How can a binder grip a surface where greasy side chains sit among charges and backbone groups that would happily stay in water? That is the problem at this site on a cytosolic protein from Planococcaceae, which spans strand, loop and helix.

The target sequence: MKLINWSYAKRYNIKATFDEFPHVVVLFRQIGGYYFIYSMKGLTPEHVPGRREYVQMEYLLNKELGQLDAYLRRKSR

The starting nanobody: DVQLVESGGGLVQAGGSLGLSCAASGTISSNNVMGWYRQAPGKQREMVATSLSDGDTEYADSAKGRFTISRDNAKNTVYLQMNSLKPEDTAVYYCNYIEFREGRGLKSYWGQGTQVTVSS

Predicted complex (target, then binder):
């Protein structure tokens, strides 16, 4: 999985796209110094990301934005 | 788990209006999207409108200007007001609930569907 692009959205949230889900816009929010997925736009019932892809998306964005250490040390919520 | 109950479907003349509702019950997460999808005979299920718990919304092009999604977070209920209905809006309308679970993936729940039939 590759991060294709990302940009800031309202209130410093982030929208990103990934090569394995090119029509899905993944929305990230920052809490505690790292980003996590809070929504997705353009999901279809046939192409829903599984747990592995979901965690890969979070990993890749936090790596891109220099927050990977914080993300890897996160406590479960 | 989450249970979804849709209501409000029916038969209506072209140009008319219908309101749909969907109540979610069970363990409701703070990070969720509720919305409406539809499936006409012989077609794939398609998005109509979605609402995030923070009030952000998305509409299919076919719904813009005619349909309005709203939600009541206190009741965990989402509504779809459909105006200026056309025969091509005829479909089974499904409520959808998606929760986003940090580091654990997403989980999607579907209602049983409610029939909307628009006659010319």
């Amino acid at each position: 999985m590759k991060l294709i692009n990302w940009s800031y959205a309202k209130r410093y949230n982030i929208k990103a796209t990934f090569d394995e889900f090119p029509h899905v816009v993944v929305l990230f929010r920052q809490i505690g110094g790292y980003y996590f997925i809070y929504s997705m736009k353009g999901l279809t019932p046939e192409h829903v990301p599984g747990r592995r892809e979901y965690v890969q998306m979070e990993y890749l964005l936090n790596k891109e934005l220099g927050q990977l250490d914080a993300y890897l040390r996160r406590k479960s919520r | 788990d989450v249970q979804l109950v849709e209501s409000g479907g029916g038969l209506v003349q072209a140009g008319g209006s219908l309101g749909l509702s969907c109540a979610a019950s069970g363990t409701i997460s703070s990070n969720n999207v509720m919305g409406w999808y539809r499936q006409a005979p012989g077609k794939q299920r398609e998005m109509v409108a979605t609402s995030l718990s923070d009030g952000d919304t998305e509409y299919a092009d076919s719904a813009k200007g005619r349909f309005t999604i709203s939600r009541d977070n206190a009741k965990n209920t989402v509504y779809l007001q459909m105006n200026s209905l056309k025969p091509e809006d005829t479909a089974v309308y499904y409520c959808n609930y998606i929760e986003f679970r940090e580091g654990r993936g997403l989980k999607s729940y579907w209602g049983q569907g409610t029939q909307v039939t628009v006659s010319s």

Structures here are predicted, and every change in binding is a computer model's judgment, not a measurement. Numbering runs sequentially along each chain, without an antibody scheme. Each design modifies the template, the best binder so far, and is compared with it. Changed residues belong to the binder, and the residues they touch belong to the target.

What do I98L, E102R and G105S do to CDR3? E102 forms a salt bridge with R77, hydrogen-bonds to Y34 and packs against F36, while I98 grazes L43 and G105 grazes R51 and Y54. The design is computed to be strongly unfavorable. No reliable pose emerges, perhaps because the new arginine repels R77.

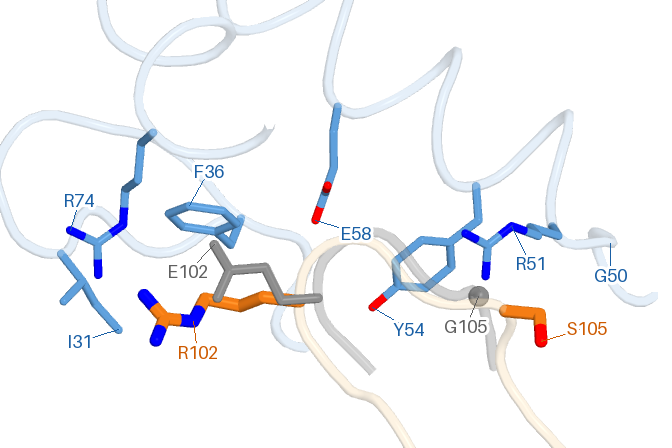
E102R and G105S near target F36, R51 and Y54, with old side chains gray, new ones orange and target residues blue. In every panel, a dashed line is a polar contact in that particular model; the discussion ignores those that don't recur across predictions.

Can CDR3 turn more polar with F100S and G103N? F100 lies against I37, Y38, S39 and M40, and G103 makes a backbone hydrogen bond to target E58. This pair is expected to hurt badly. The binder's placement becomes uncertain, plausibly because serine cannot cover the ring's patch.

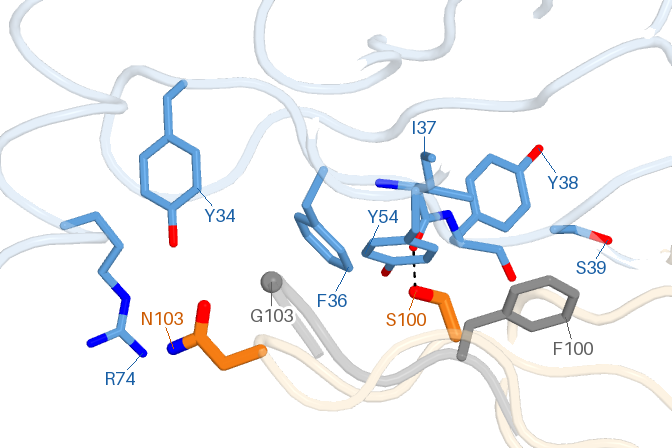
F100S and G103N near target I37, Y38 and Y54.

What about L52Y, F100A and L106V? Besides F100's strand contacts, these involve L52 of CDR2, resting on Y38 and S39, and L106, against M40, V48 and Y54. They are expected to reduce affinity. There is no dependable pose, though shrinking two hydrophobic side chains may cost packing.

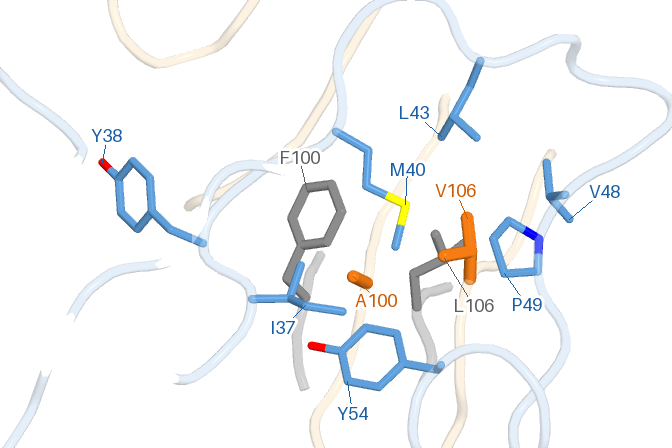
L106V and F100A near target I37, M40 and V48.

Is there room for T57I, G103L and L106Y? T57 in CDR2 brushes K41, G103 bonds to target E58, and L106 covers M40, V48 and Y54. The combination is computed to be highly unfavorable. It finds no convincing position, and crowding at 106 is one possibility.

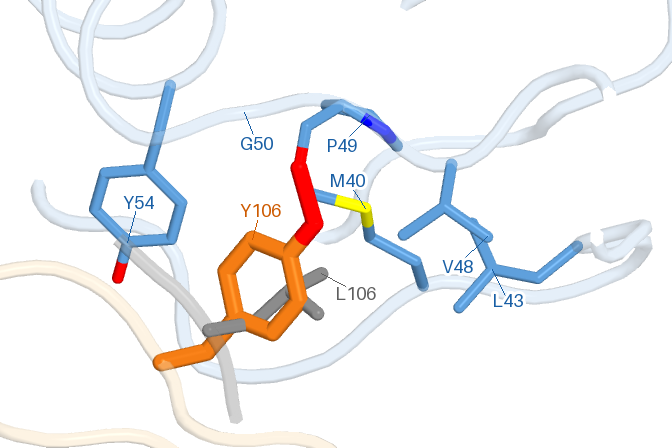
L106Y near target M40, V48 and Y54.

How do G103Y and L106A fare, changing the same two CDR3 contacts? They are expected to enhance affinity, and this design becomes the template. The pose shifts: Y103 packs and hydrogen-bonds with R74, while A106 touches V48 and pairs backbones with P49. Binder D56 gains a salt bridge to K41, as binder D54 loses one to R29. The smaller alanine may let the backbones approach, though neither change is tested alone.

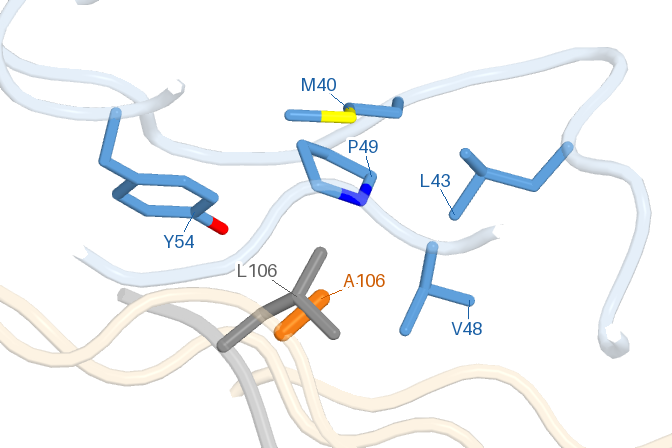
L106A near target M40, V48 and P49.

Does CDR1 take N31I and V33I? N31 rests on Y38, and V33 has no lasting contact. The pair is expected to reduce affinity sharply. The pose is unresolved, and these sparse contacts do not explain why.

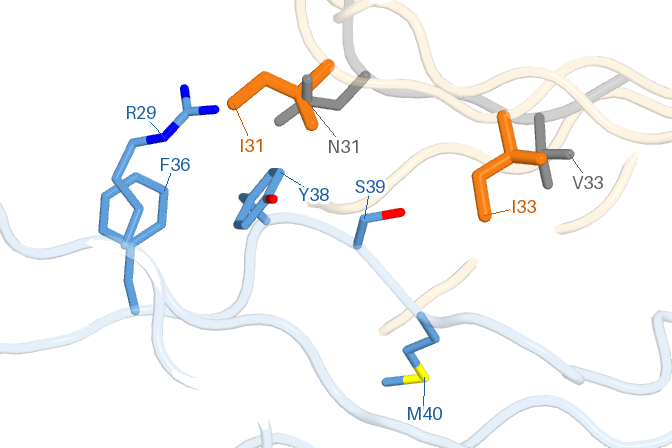
N31I and V33I near target R29, Y38 and S39.

What follows from I98Y and K107L in CDR3? I98 now packs against L43 and P45, while K107 skims V48. The result is computed to be very unfavorable. No trustworthy pose appears, possibly because tyrosine is too bulky beside the target loop.

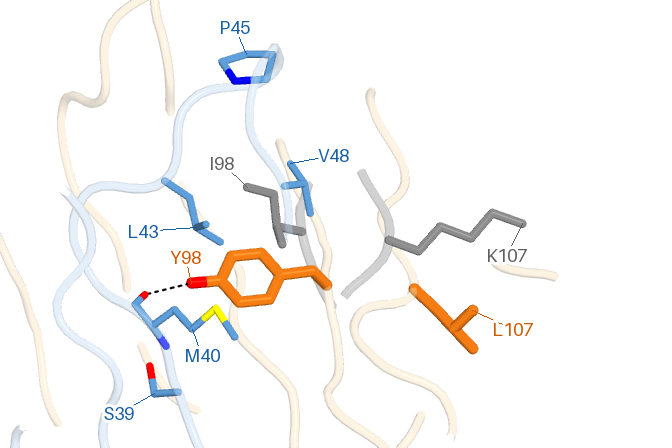
I98Y and K107L near target L43, P45 and V48.

How does CDR3 respond to F100N, R101P and A106P? F100 sits on S39, M40 and L43, R101 grazes Y54, and A106 holds V48 and the P49 backbone. These changes are expected to hurt greatly. The complex is poorly defined. Asparagine removes hydrophobic surface, and proline, lacking an amide hydrogen, could disrupt backbone pairing.

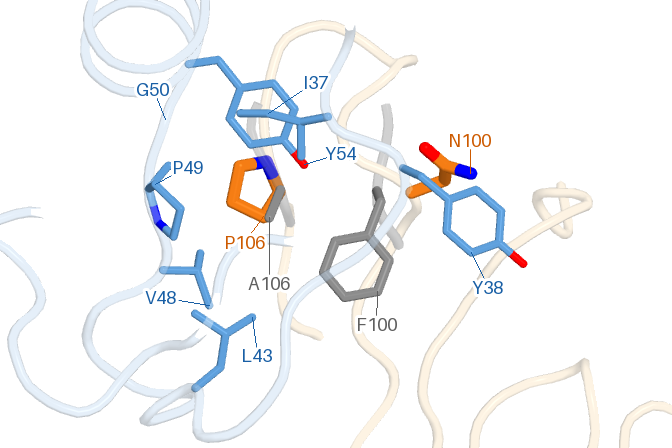
F100N and A106P laid onto the template's pose, near target Y38, V48 and P49.

What do N31Y and E58Q offer? N31 touches Y38, and the binder's E58, in CDR2, only brushes G42. The design is computed to be unfavorable. Y31 keeps the Y38 contact and adds a hydrogen bond to R29, while Q58 stays marginal, so the contacts leave the loss unexplained.

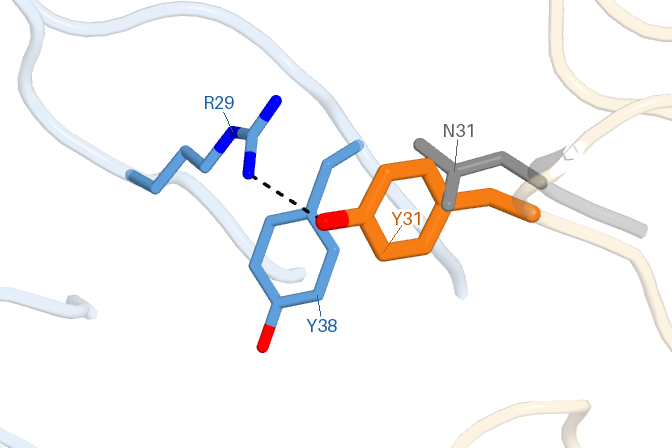
N31Y near target R29 and Y38.

Would N96L and F100W suit the site? N96 in CDR3 leans on P45, and F100 on S39, M40 and L43. A large drop in affinity is expected. Without a credible pose, it is only a guess that tryptophan overfills the space.

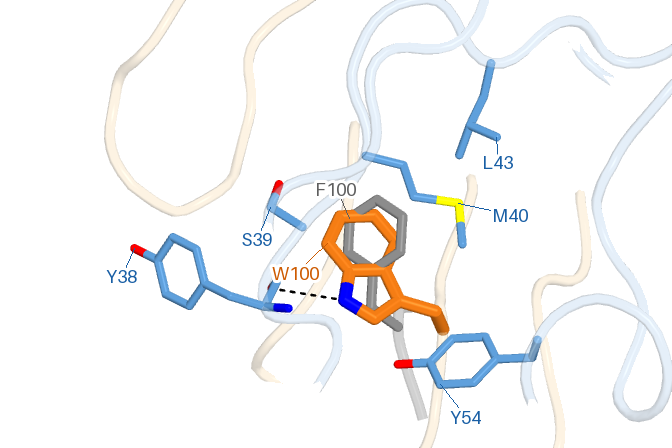
F100W near target S39, M40 and L43.

And the aliphatic set F100L, R101I and A106L? It replaces the ring on S39, M40 and L43, a faint Y54 contact, and the alanine beside V48 and P49. This is computed to be markedly unfavorable. No firm pose results. Leucine may mimic the ring poorly, or obstruct the close approach at 106.

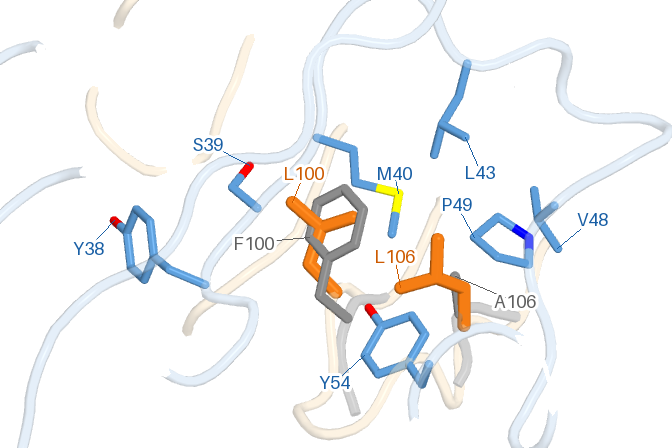
F100L and A106L laid onto the template's pose, near target M40, V48 and P49.

What happens with N32L and L52D? N32 in CDR1 has no steady partner, and L52 now packs against K41. The changes are expected to help, and both enter the template. D52 forms a salt bridge with K41, while binder F100 gains Y38 and binder Y103 gains K75. Charge pairing is the likely reason, although L32, still without a stable contact, could act indirectly.

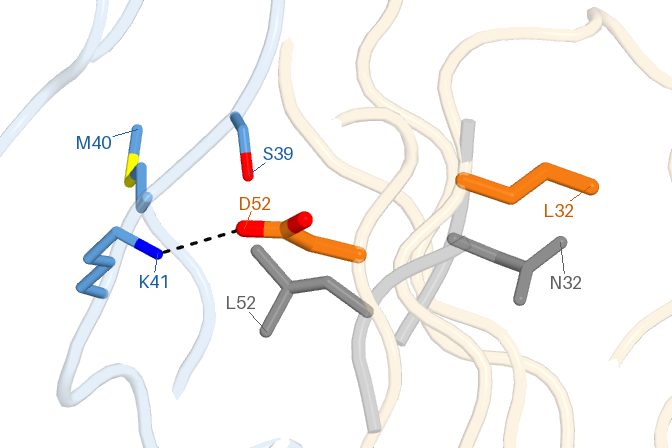
L52D and N32L near target S39, M40 and K41.

How about S30R, N31I and E102G? In CDR1, S30 makes no lasting contact and N31 grazes R29, F36 and Y38. E102 hydrogen-bonds to Y34 and packs on F36. The design is computed to be favorable and becomes the template.

In a shifted pose, R30 hydrogen-bonds to the Y38 backbone, I31 has no steady partner and G102 skims Y54. Binder R104 pairs backbones with R51, and binder F100 trades S39 and M40 for I37. Glycine's flexibility may permit this rearrangement. N31I also appeared in a losing design, so its companions or the template evidently matter.

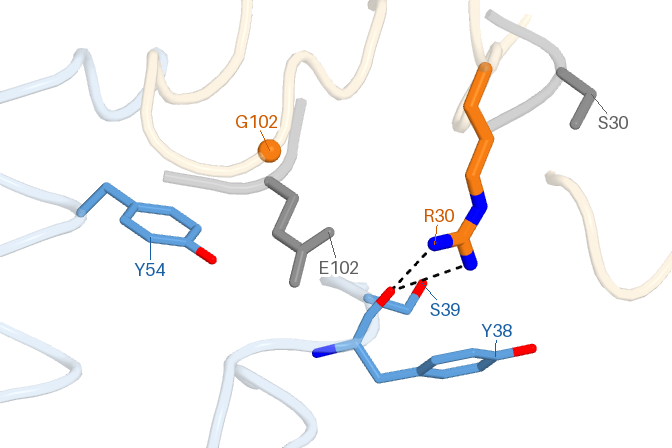
E102G and S30R near target Y38, S39 and Y54, with the old binder laid onto the new pose.

What is the effect of L32I, Y103L and R104K? L32 lightly touches S39, M40 and L43, Y103 grazes R51 and Y54, and R104 bonds to the R51 backbone. They are expected to hurt considerably. Yet K104 keeps that bond, I32 packs on L43 and L103 remains peripheral. Binder I98 loses T44, which hardly explains so large a decline.

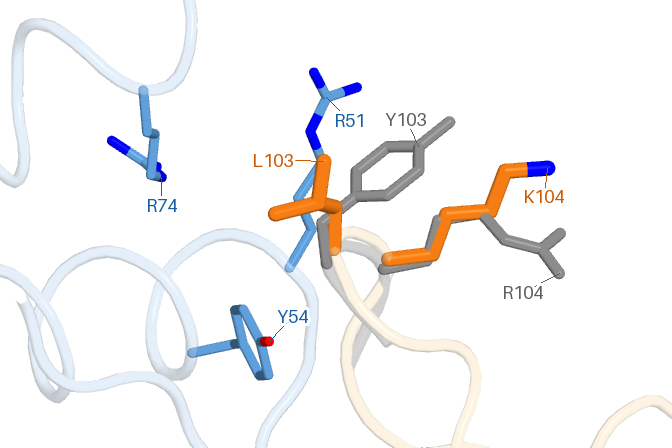
Y103L and R104K near target R51, Y54 and R74.

Do S53A and G102H matter? S53 in CDR2 brushes S39, and G102 brushes Y54. Affinity is expected to stay about the same, so the template is kept. A53 has no steady contact, H102 packs against F36, and binder Y103 gains a backbone hydrogen bond to Y54. Added contacts evidently need not bring a predicted gain.

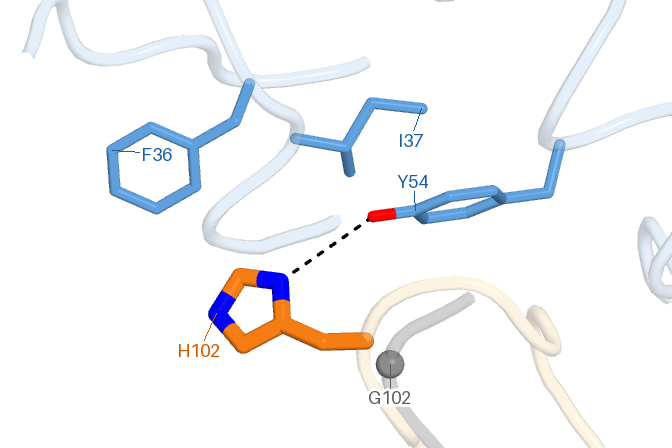
G102H near target F36, I37 and Y54.

What comes of D54S and F100G? D54 in CDR2 now forms a salt bridge with K41, and F100 covers I37, Y38 and Y54. The pair is expected to reduce affinity steeply. S54 still hydrogen-bonds to K41 and binder L32 gains L43, but G100 holds nothing. Lost packing and lost charge probably both contribute.

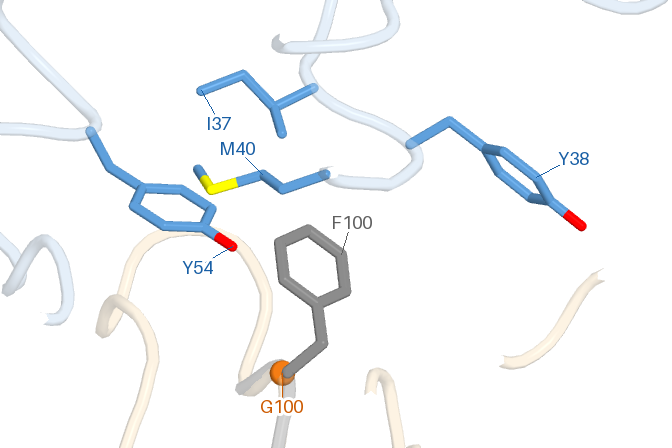
F100G near target I37, Y38 and Y54.

The best design carries S30R, N31I, N32L, L52D, E102G, G103Y and L106A. It is computed to be far more favorable than the start, with moderate confidence in its interface.

Its sequence: DVQLVESGGGLVQAGGSLGLSCAASGTISRILVMGWYRQAPGKQREMVATSDSDGDTEYADSAKGRFTISRDNAKNTVYLQMNSLKPEDTAVYYCNYIEFRGYRGAKSYWGQGTQVTVSS

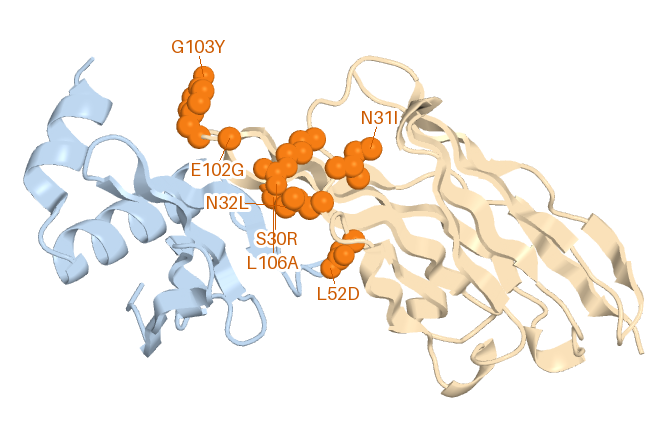
The final complex, with the target pale blue, the binder pale orange and changed side chains as orange spheres.

So what does this target want? The predictions favor phenylalanine at binder position 100, against target I37, Y38 and Y54. Every design replacing it fares worse, though always alongside other changes. They favor aspartates at 52, 54 and 56 around target K41, and a small alanine at 106 beside target V48. Hydrogen bonds to the target backbone come from binder R30, R104, A106 and S108, reaching Y38, R51, P49 and P45 respectively. Binder I98 packs along target L43, T44 and V48, while binder Y37, N96 and W110 surround target P45.

The same predictions argue against bulk at 98 or 106, proline at 106 and removing acid near target K41, and they urge caution even with mild swaps at 32, 103 and 104. Since the changes come in groups, these are preferences of whole designs more than proven effects of single residues.